Antibody variants against the ferredoxin of biphenyl dioxygenase

The target is the ferredoxin subunit of a bacterial biphenyl dioxygenase, a small electron carrier. The site combines loops bearing prolines, histidines and nonpolar side chains with parts of the neighbouring strands. The binder is an antibody Fv. All structures and outcomes here are computed, and none is confirmed by experiment.

Target sequence: MALLTVAHVSELSPGEARAVEVGGRAIALFRREEGWYAIDNTCPHRGCPLAEGEVEKFLVTCPCHGSQFDIRTGAVVMPPALAPVRPYRVVVQGEDVQIEVP

Starting binder: VH: QVQLVQSGAEVKKPGASVKVSCKAFGYTFTDYFMHWVRQAPGQGLEWVGWIFLEDGVKRYAQKFQGRVTMTRDTSISTAYMELSRLRSDDTAVYYCARQRATKPYGFDSWGQGTMVTVSS VL: DIQMTQSPSSVSASVGDRVTIACQASQYIEDFVNWYQQRPGKAPQLLIYKADKLKSGVPSRFSGSGSGTDFTLTINSLQPEDFATYYCQQIYDHLFTFGGGTKLEIK

Binder residues carry the prefix H: for the heavy chain or L: for the light chain, so a bare name such as H45 belongs to the target. Numbering is sequential along each chain and follows no antibody scheme. Each step edits the template, meaning the best design so far.

At the start, H:F33, H:W50 and H:F52 gather around the target's P79 and P80, while H:E54 and H:D55 pair with R46. The light chain covers L59 and the stretch from V77 to P79.

Does L:D93G make the binder–target association less stable? No, the predicted association becomes more stable. The aspartate in CDR-L3 only grazes V77, whereas the glycine forms a backbone-to-backbone hydrogen bond with it. Removing the side chain probably lets the two main chains approach. Elsewhere, L:H94 shifts from P79 to L82, and H:K103 loses its salt bridge with E56. This variant becomes the template.

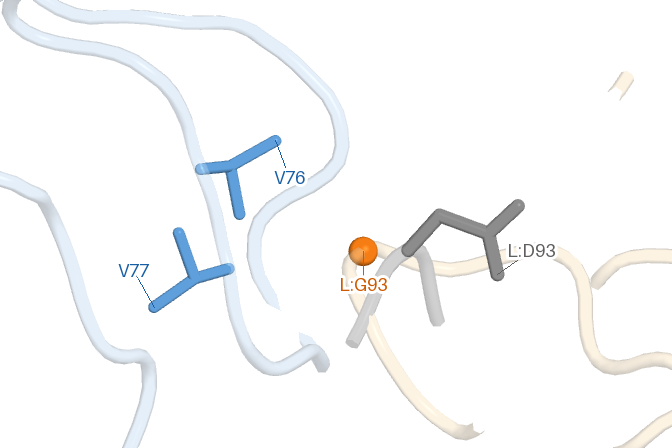
L:D93G beside V76 and V77, with the old side chain in gray, the new residue in orange and target residues in blue. Only one of the repeated predictions is pictured each time, with dashes for its possible hydrogen bonds; the discussion ignores those that don't recur across predictions.

Is the pair H:F33L and H:F52M bad news for binding? Yes, predicted binding suffers. In CDR-H1, H:F33 rests on P79 and P80, and leucine keeps only P79. In CDR-H2, H:F52 lies against H45, H65 and P80, and methionine keeps only P80. Flat aromatic rings generally fit well against proline and histidine, which may explain the loss, but this step alone cannot divide the blame. Neither edit is kept.

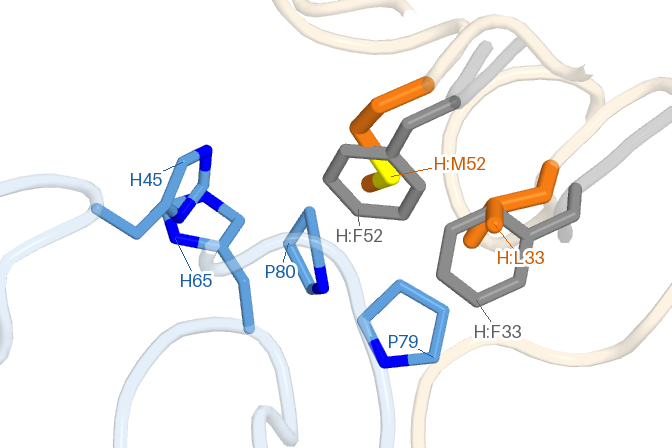
H:F33L and H:F52M with the target's H45, H65, P79 and P80.

Does the H:F52V variant enhance binding to the target? No, it greatly reduces predicted binding. The variant has no reliable modelled placement on the target, so its contacts cannot be read. Valine is short and branched, and it presumably cannot span H45, H65 and P80 as the phenylalanine ring does. The template keeps H:F52.

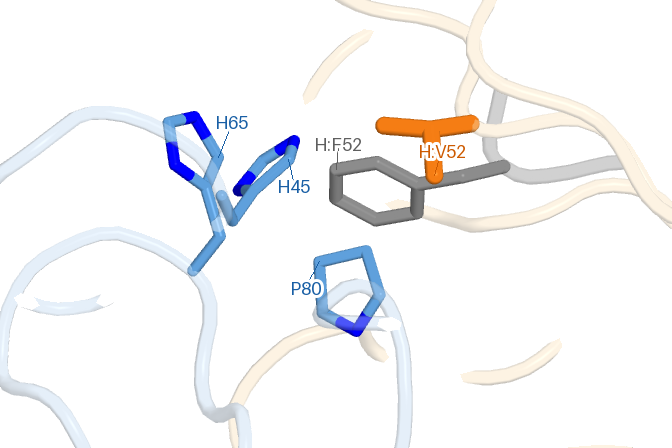
H:F52V with the target's H45, H65 and P80.

Does H:D55T make this binder stickier to the target? No, it is predicted to be far less sticky. In the template, this CDR-H2 aspartate hydrogen-bonds to H45. With threonine, it becomes uncertain how the binder sits at all. Threonine can form hydrogen bonds too, but it lacks the charge and shape of the carboxylate, which may be what this spot needs. The aspartate stays.

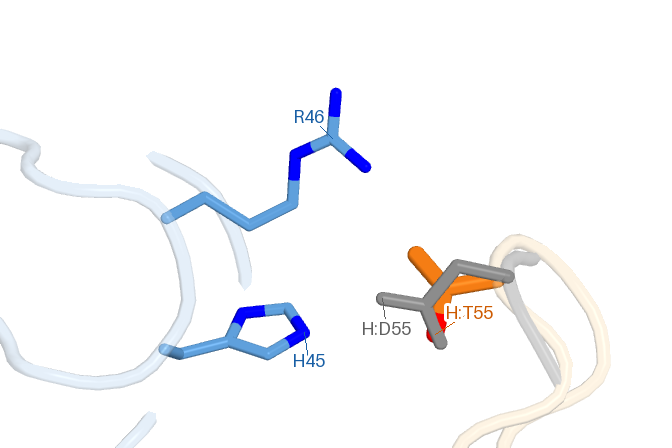
H:D55T, laid onto the template's pose, with the target's H45 and R46.

Does L:F32L make the association less stable? No, computed stability is about the same. The CDR-L1 phenylalanine sits against a nonpolar patch formed by L59, V77 and M78, while leucine merely brushes V77. The contacts do not explain why losing that packing costs so little. With no gain, the template is unchanged.

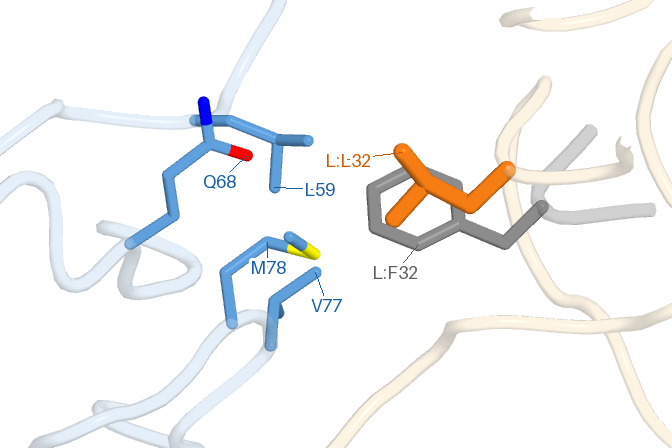
L:F32L with the target's L59, Q68, V77 and M78.

Is L:F32N bad news for binding? Yes, modelled binding suffers. Like leucine, asparagine gives up the ring's packing and only brushes V77, so contacts alone do not separate the two. Polarity is a plausible difference, since an amide is a poorer neighbour for a greasy patch than either leucine or phenylalanine. The edit is dropped.

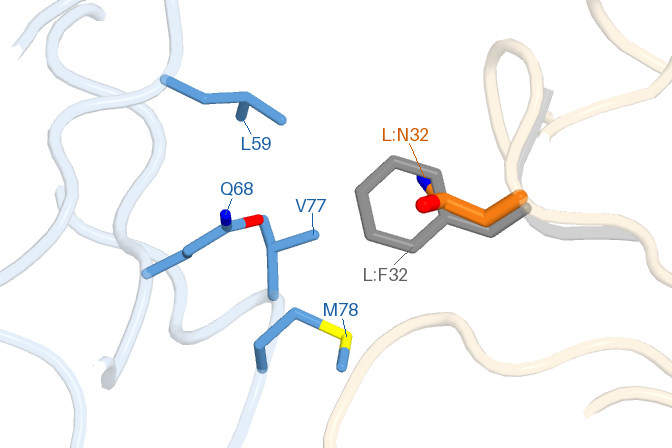
L:F32N with the target's L59, Q68, V77 and M78.

Does the L:G93A variant enhance binding? No, predicted binding is essentially unaltered. Alanine preserves the backbone hydrogen bond with V77, and the salt bridge between H:K103 and E56 returns without a clear benefit. There appears to be room for a methyl group here, which suggests that small size matters more than glycine's special flexibility. The template retains glycine.

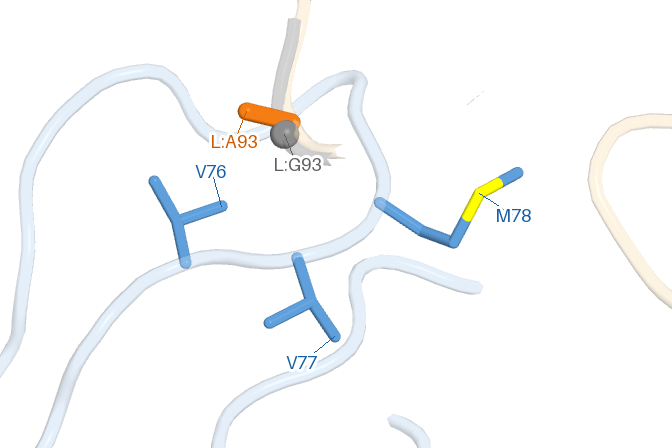
L:G93A with the target's V76, V77 and M78.

Does H:T102G make the binder stickier? Yes, it is predicted to be stickier. The threonine in CDR-H3 has only a glancing contact with G66. Glycine lies lightly against T61, H65, G66, Q68 and M78. None of these contacts is firm enough to explain the gain, though losing a branched side chain may let the loop settle closer to the surface. The edit joins L:D93G in the template.

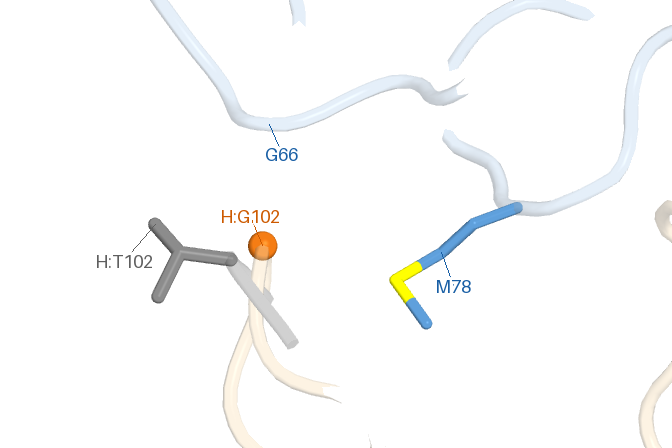
H:T102G with the target's G66 and M78.

Does L:E30D make the association less stable? No, predicted stability hardly moves. In the template, this CDR-L1 glutamate forms a salt bridge with R72 but also lies near the like-charged D70. The shorter aspartate pairs with K57 instead. Trading one set of charged neighbours for another seems to come out even, and the glutamate stays.

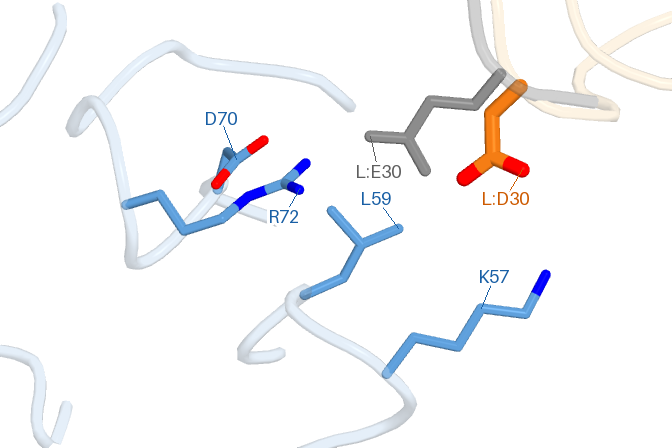
L:E30D with the target's K57, L59, D70 and R72.

Is H:F52N bad news for binding? Yes, predicted binding suffers badly. The ring that lies against H45, H65 and P80 gives way to a small polar amide, and no dependable bound arrangement emerges. Nonpolar valine and polar asparagine both bring large losses here, so the likely requirement is the broad aromatic face that both lack. The edit is not carried forward.

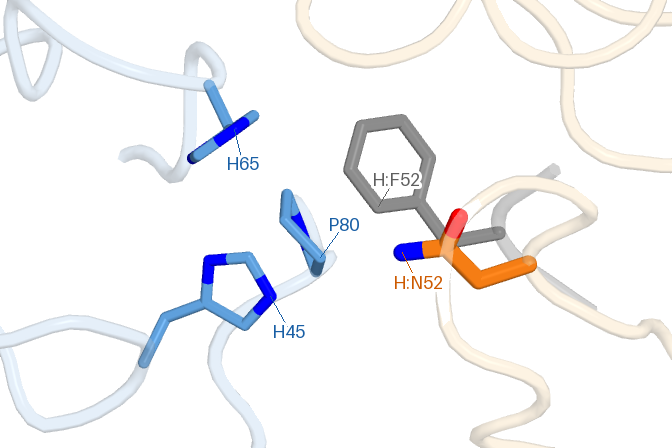
H:F52N with the target's H45, H65 and P80.

Does H:F33L on its own enhance binding? No, computed binding is about the same. Leucine again holds P79 and lets go of P80, while H:E54 gains a salt bridge with R46. This points to H:F52M as the likelier cause of the earlier paired loss, although the template has since changed at H:102. H:F33 remains in place.

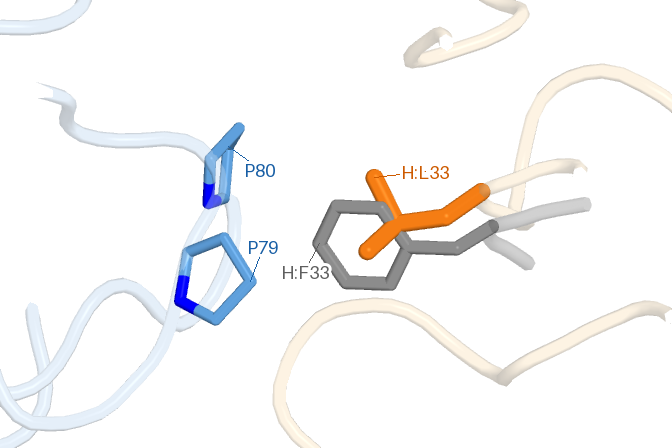
H:F33L with the target's P79 and P80.

Does L:G93Y make the binder stickier? No, it is expected to be less sticky. Tyrosine leans on V76, but the backbone hydrogen bond with V77 disappears, as does a hydrogen bond from L:H94 to the backbone of L82. Glycine and alanine allow the V77 bond while aspartate and tyrosine do not, which suggests that larger side chains hold the main chains apart. Glycine stays.

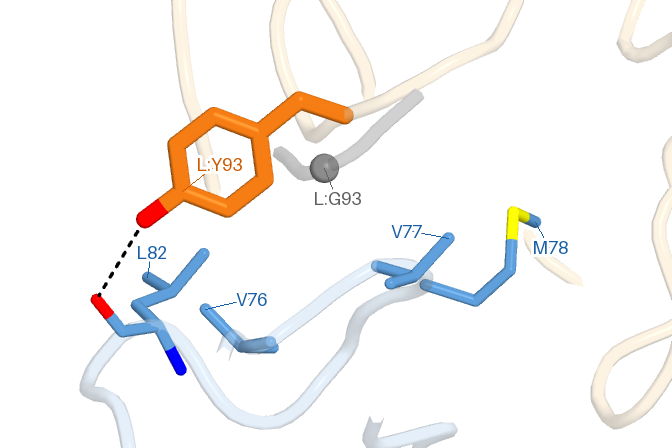
L:G93Y with the target's V76, V77, M78 and L82.

Does L:F96W make the association less stable? No, modelled stability is about the same. This CDR-L3 phenylalanine touches P79 in the starting design but has no consistent target partner in the current template. The larger tryptophan reaches M78, yet the added contact brings no clear advantage. The template is left as it is.

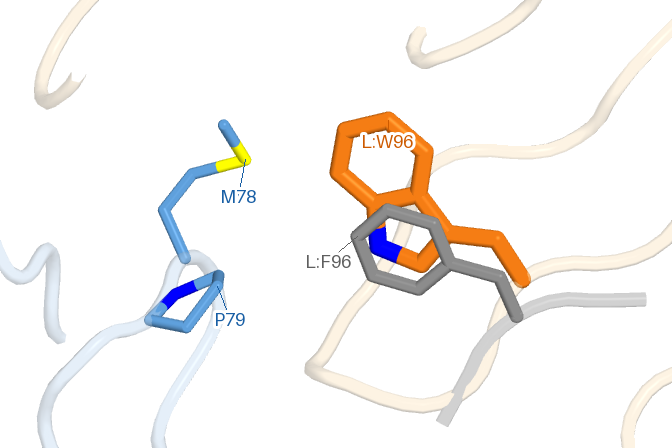
L:F96W with the target's M78 and P79.

Is the pair H:F33L and H:E54T bad news for binding? No, the prediction is neutral. Leucine once more keeps P79 and loses P80. In CDR-H2, H:E54 only skims H65 in this template, and threonine does the same. The acid at H:54 therefore seems dispensable, at least alongside H:F33L. Neither edit is adopted.

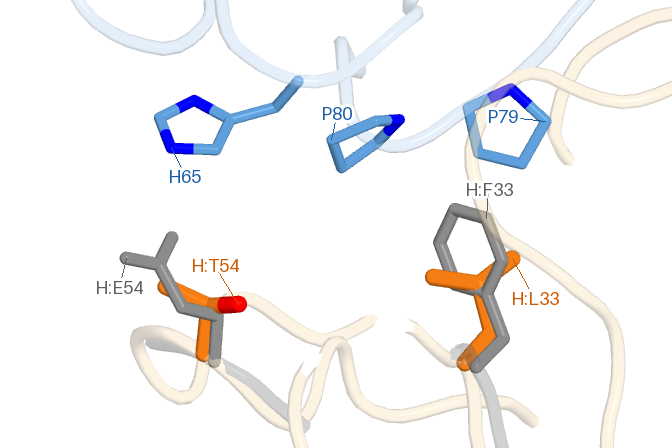
H:F33L and H:E54T with the target's H65, P79 and P80.

Does the variant with L:F32Y and L:H94L enhance binding? Yes, it enhances predicted binding. In this template, L:F32 contacts L59 and V77. Tyrosine keeps both, adds M78 and hydrogen-bonds to Q68, as suits a ring with a polar tip at the edge of a nonpolar patch. In CDR-L3, L:H94 touches L82 and hydrogen-bonds to its backbone. Leucine gives up that bond but nestles among the nonpolar V76, P79 and L82. Elsewhere, L:E30 comes to rest on L59 and H:R59 leaves L82. Either edit or both could supply the gain, and both enter the template.

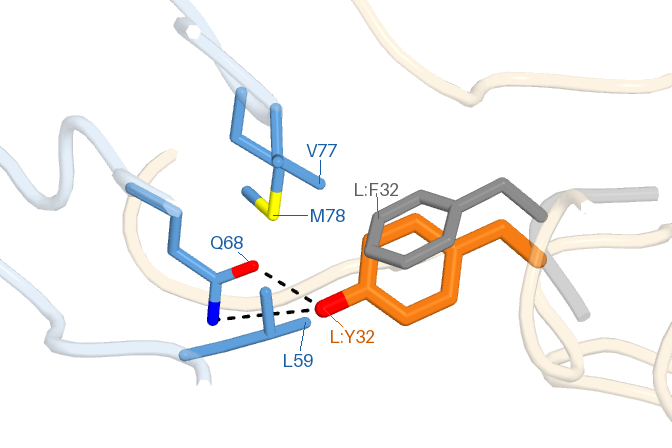
L:F32Y with the target's L59, Q68, V77 and M78.

Does H:D55Q make the binder stickier? No, it is predicted to be far less sticky. Glutamine keeps a hydrogen bond to H45, adds one to H65 and lies against R46, so the contacts do not account for the loss. Both glutamine and threonine remove a negative charge near the positive R46, which may be their shared weakness. The template keeps H:D55.

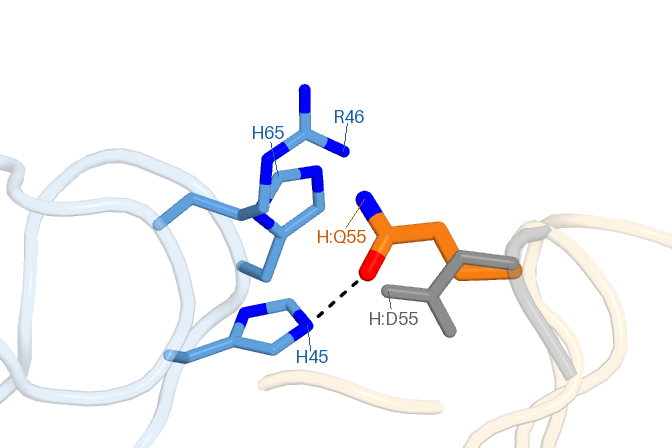
H:D55Q with the target's H45, R46 and H65.

The best design of the series carries H:T102G, L:F32Y, L:D93G and L:H94L. It ranks far above the start in predicted binding, and its interface is modelled with confidence.

Final binder: VH: QVQLVQSGAEVKKPGASVKVSCKAFGYTFTDYFMHWVRQAPGQGLEWVGWIFLEDGVKRYAQKFQGRVTMTRDTSISTAYMELSRLRSDDTAVYYCARQRAGKPYGFDSWGQGTMVTVSS VL: DIQMTQSPSSVSASVGDRVTIACQASQYIEDYVNWYQQRPGKAPQLLIYKADKLKSGVPSRFSGSGSGTDFTLTINSLQPEDFATYYCQQIYGLLFTFGGGTKLEIK

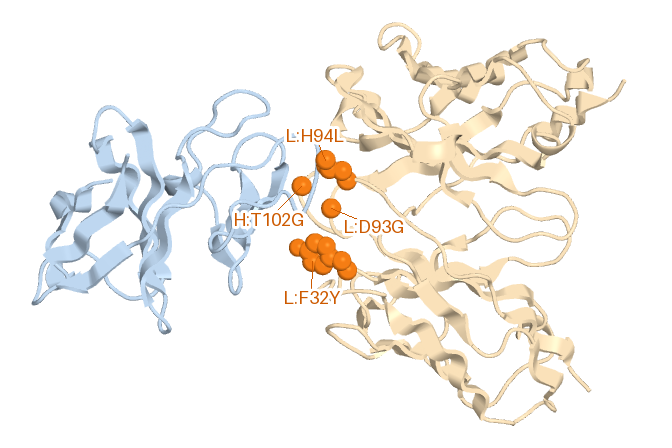
The whole final complex, with the target in pale blue, the binder in pale orange and the side chains that differ from the start as orange spheres.

Against this target, the predictions favor a heavy chain with phenylalanine at H:52, spanning H45, H65 and P80, and aspartate at H:55, hydrogen-bonded to H45. H:F33 and H:W50 cover P79 and P80, though leucine is tolerated at H:33 and H:W50 is untested. In CDR-H3, glycine is preferred to threonine at H:102.

On the light chain, they favor glycine or alanine at L:93, where the backbone bonds to V77. They also favor tyrosine at L:32 together with leucine at L:94, a combination that covers the nonpolar surface around V77 and reaches Q68. The substitutions tried at H:54, L:30 and L:96 make little difference.

The predictions argue against giving up the ring at H:52, replacing the acid at H:55 with a neutral side chain, putting a small polar residue at L:32, or crowding L:93 at the expense of its backbone hydrogen bond.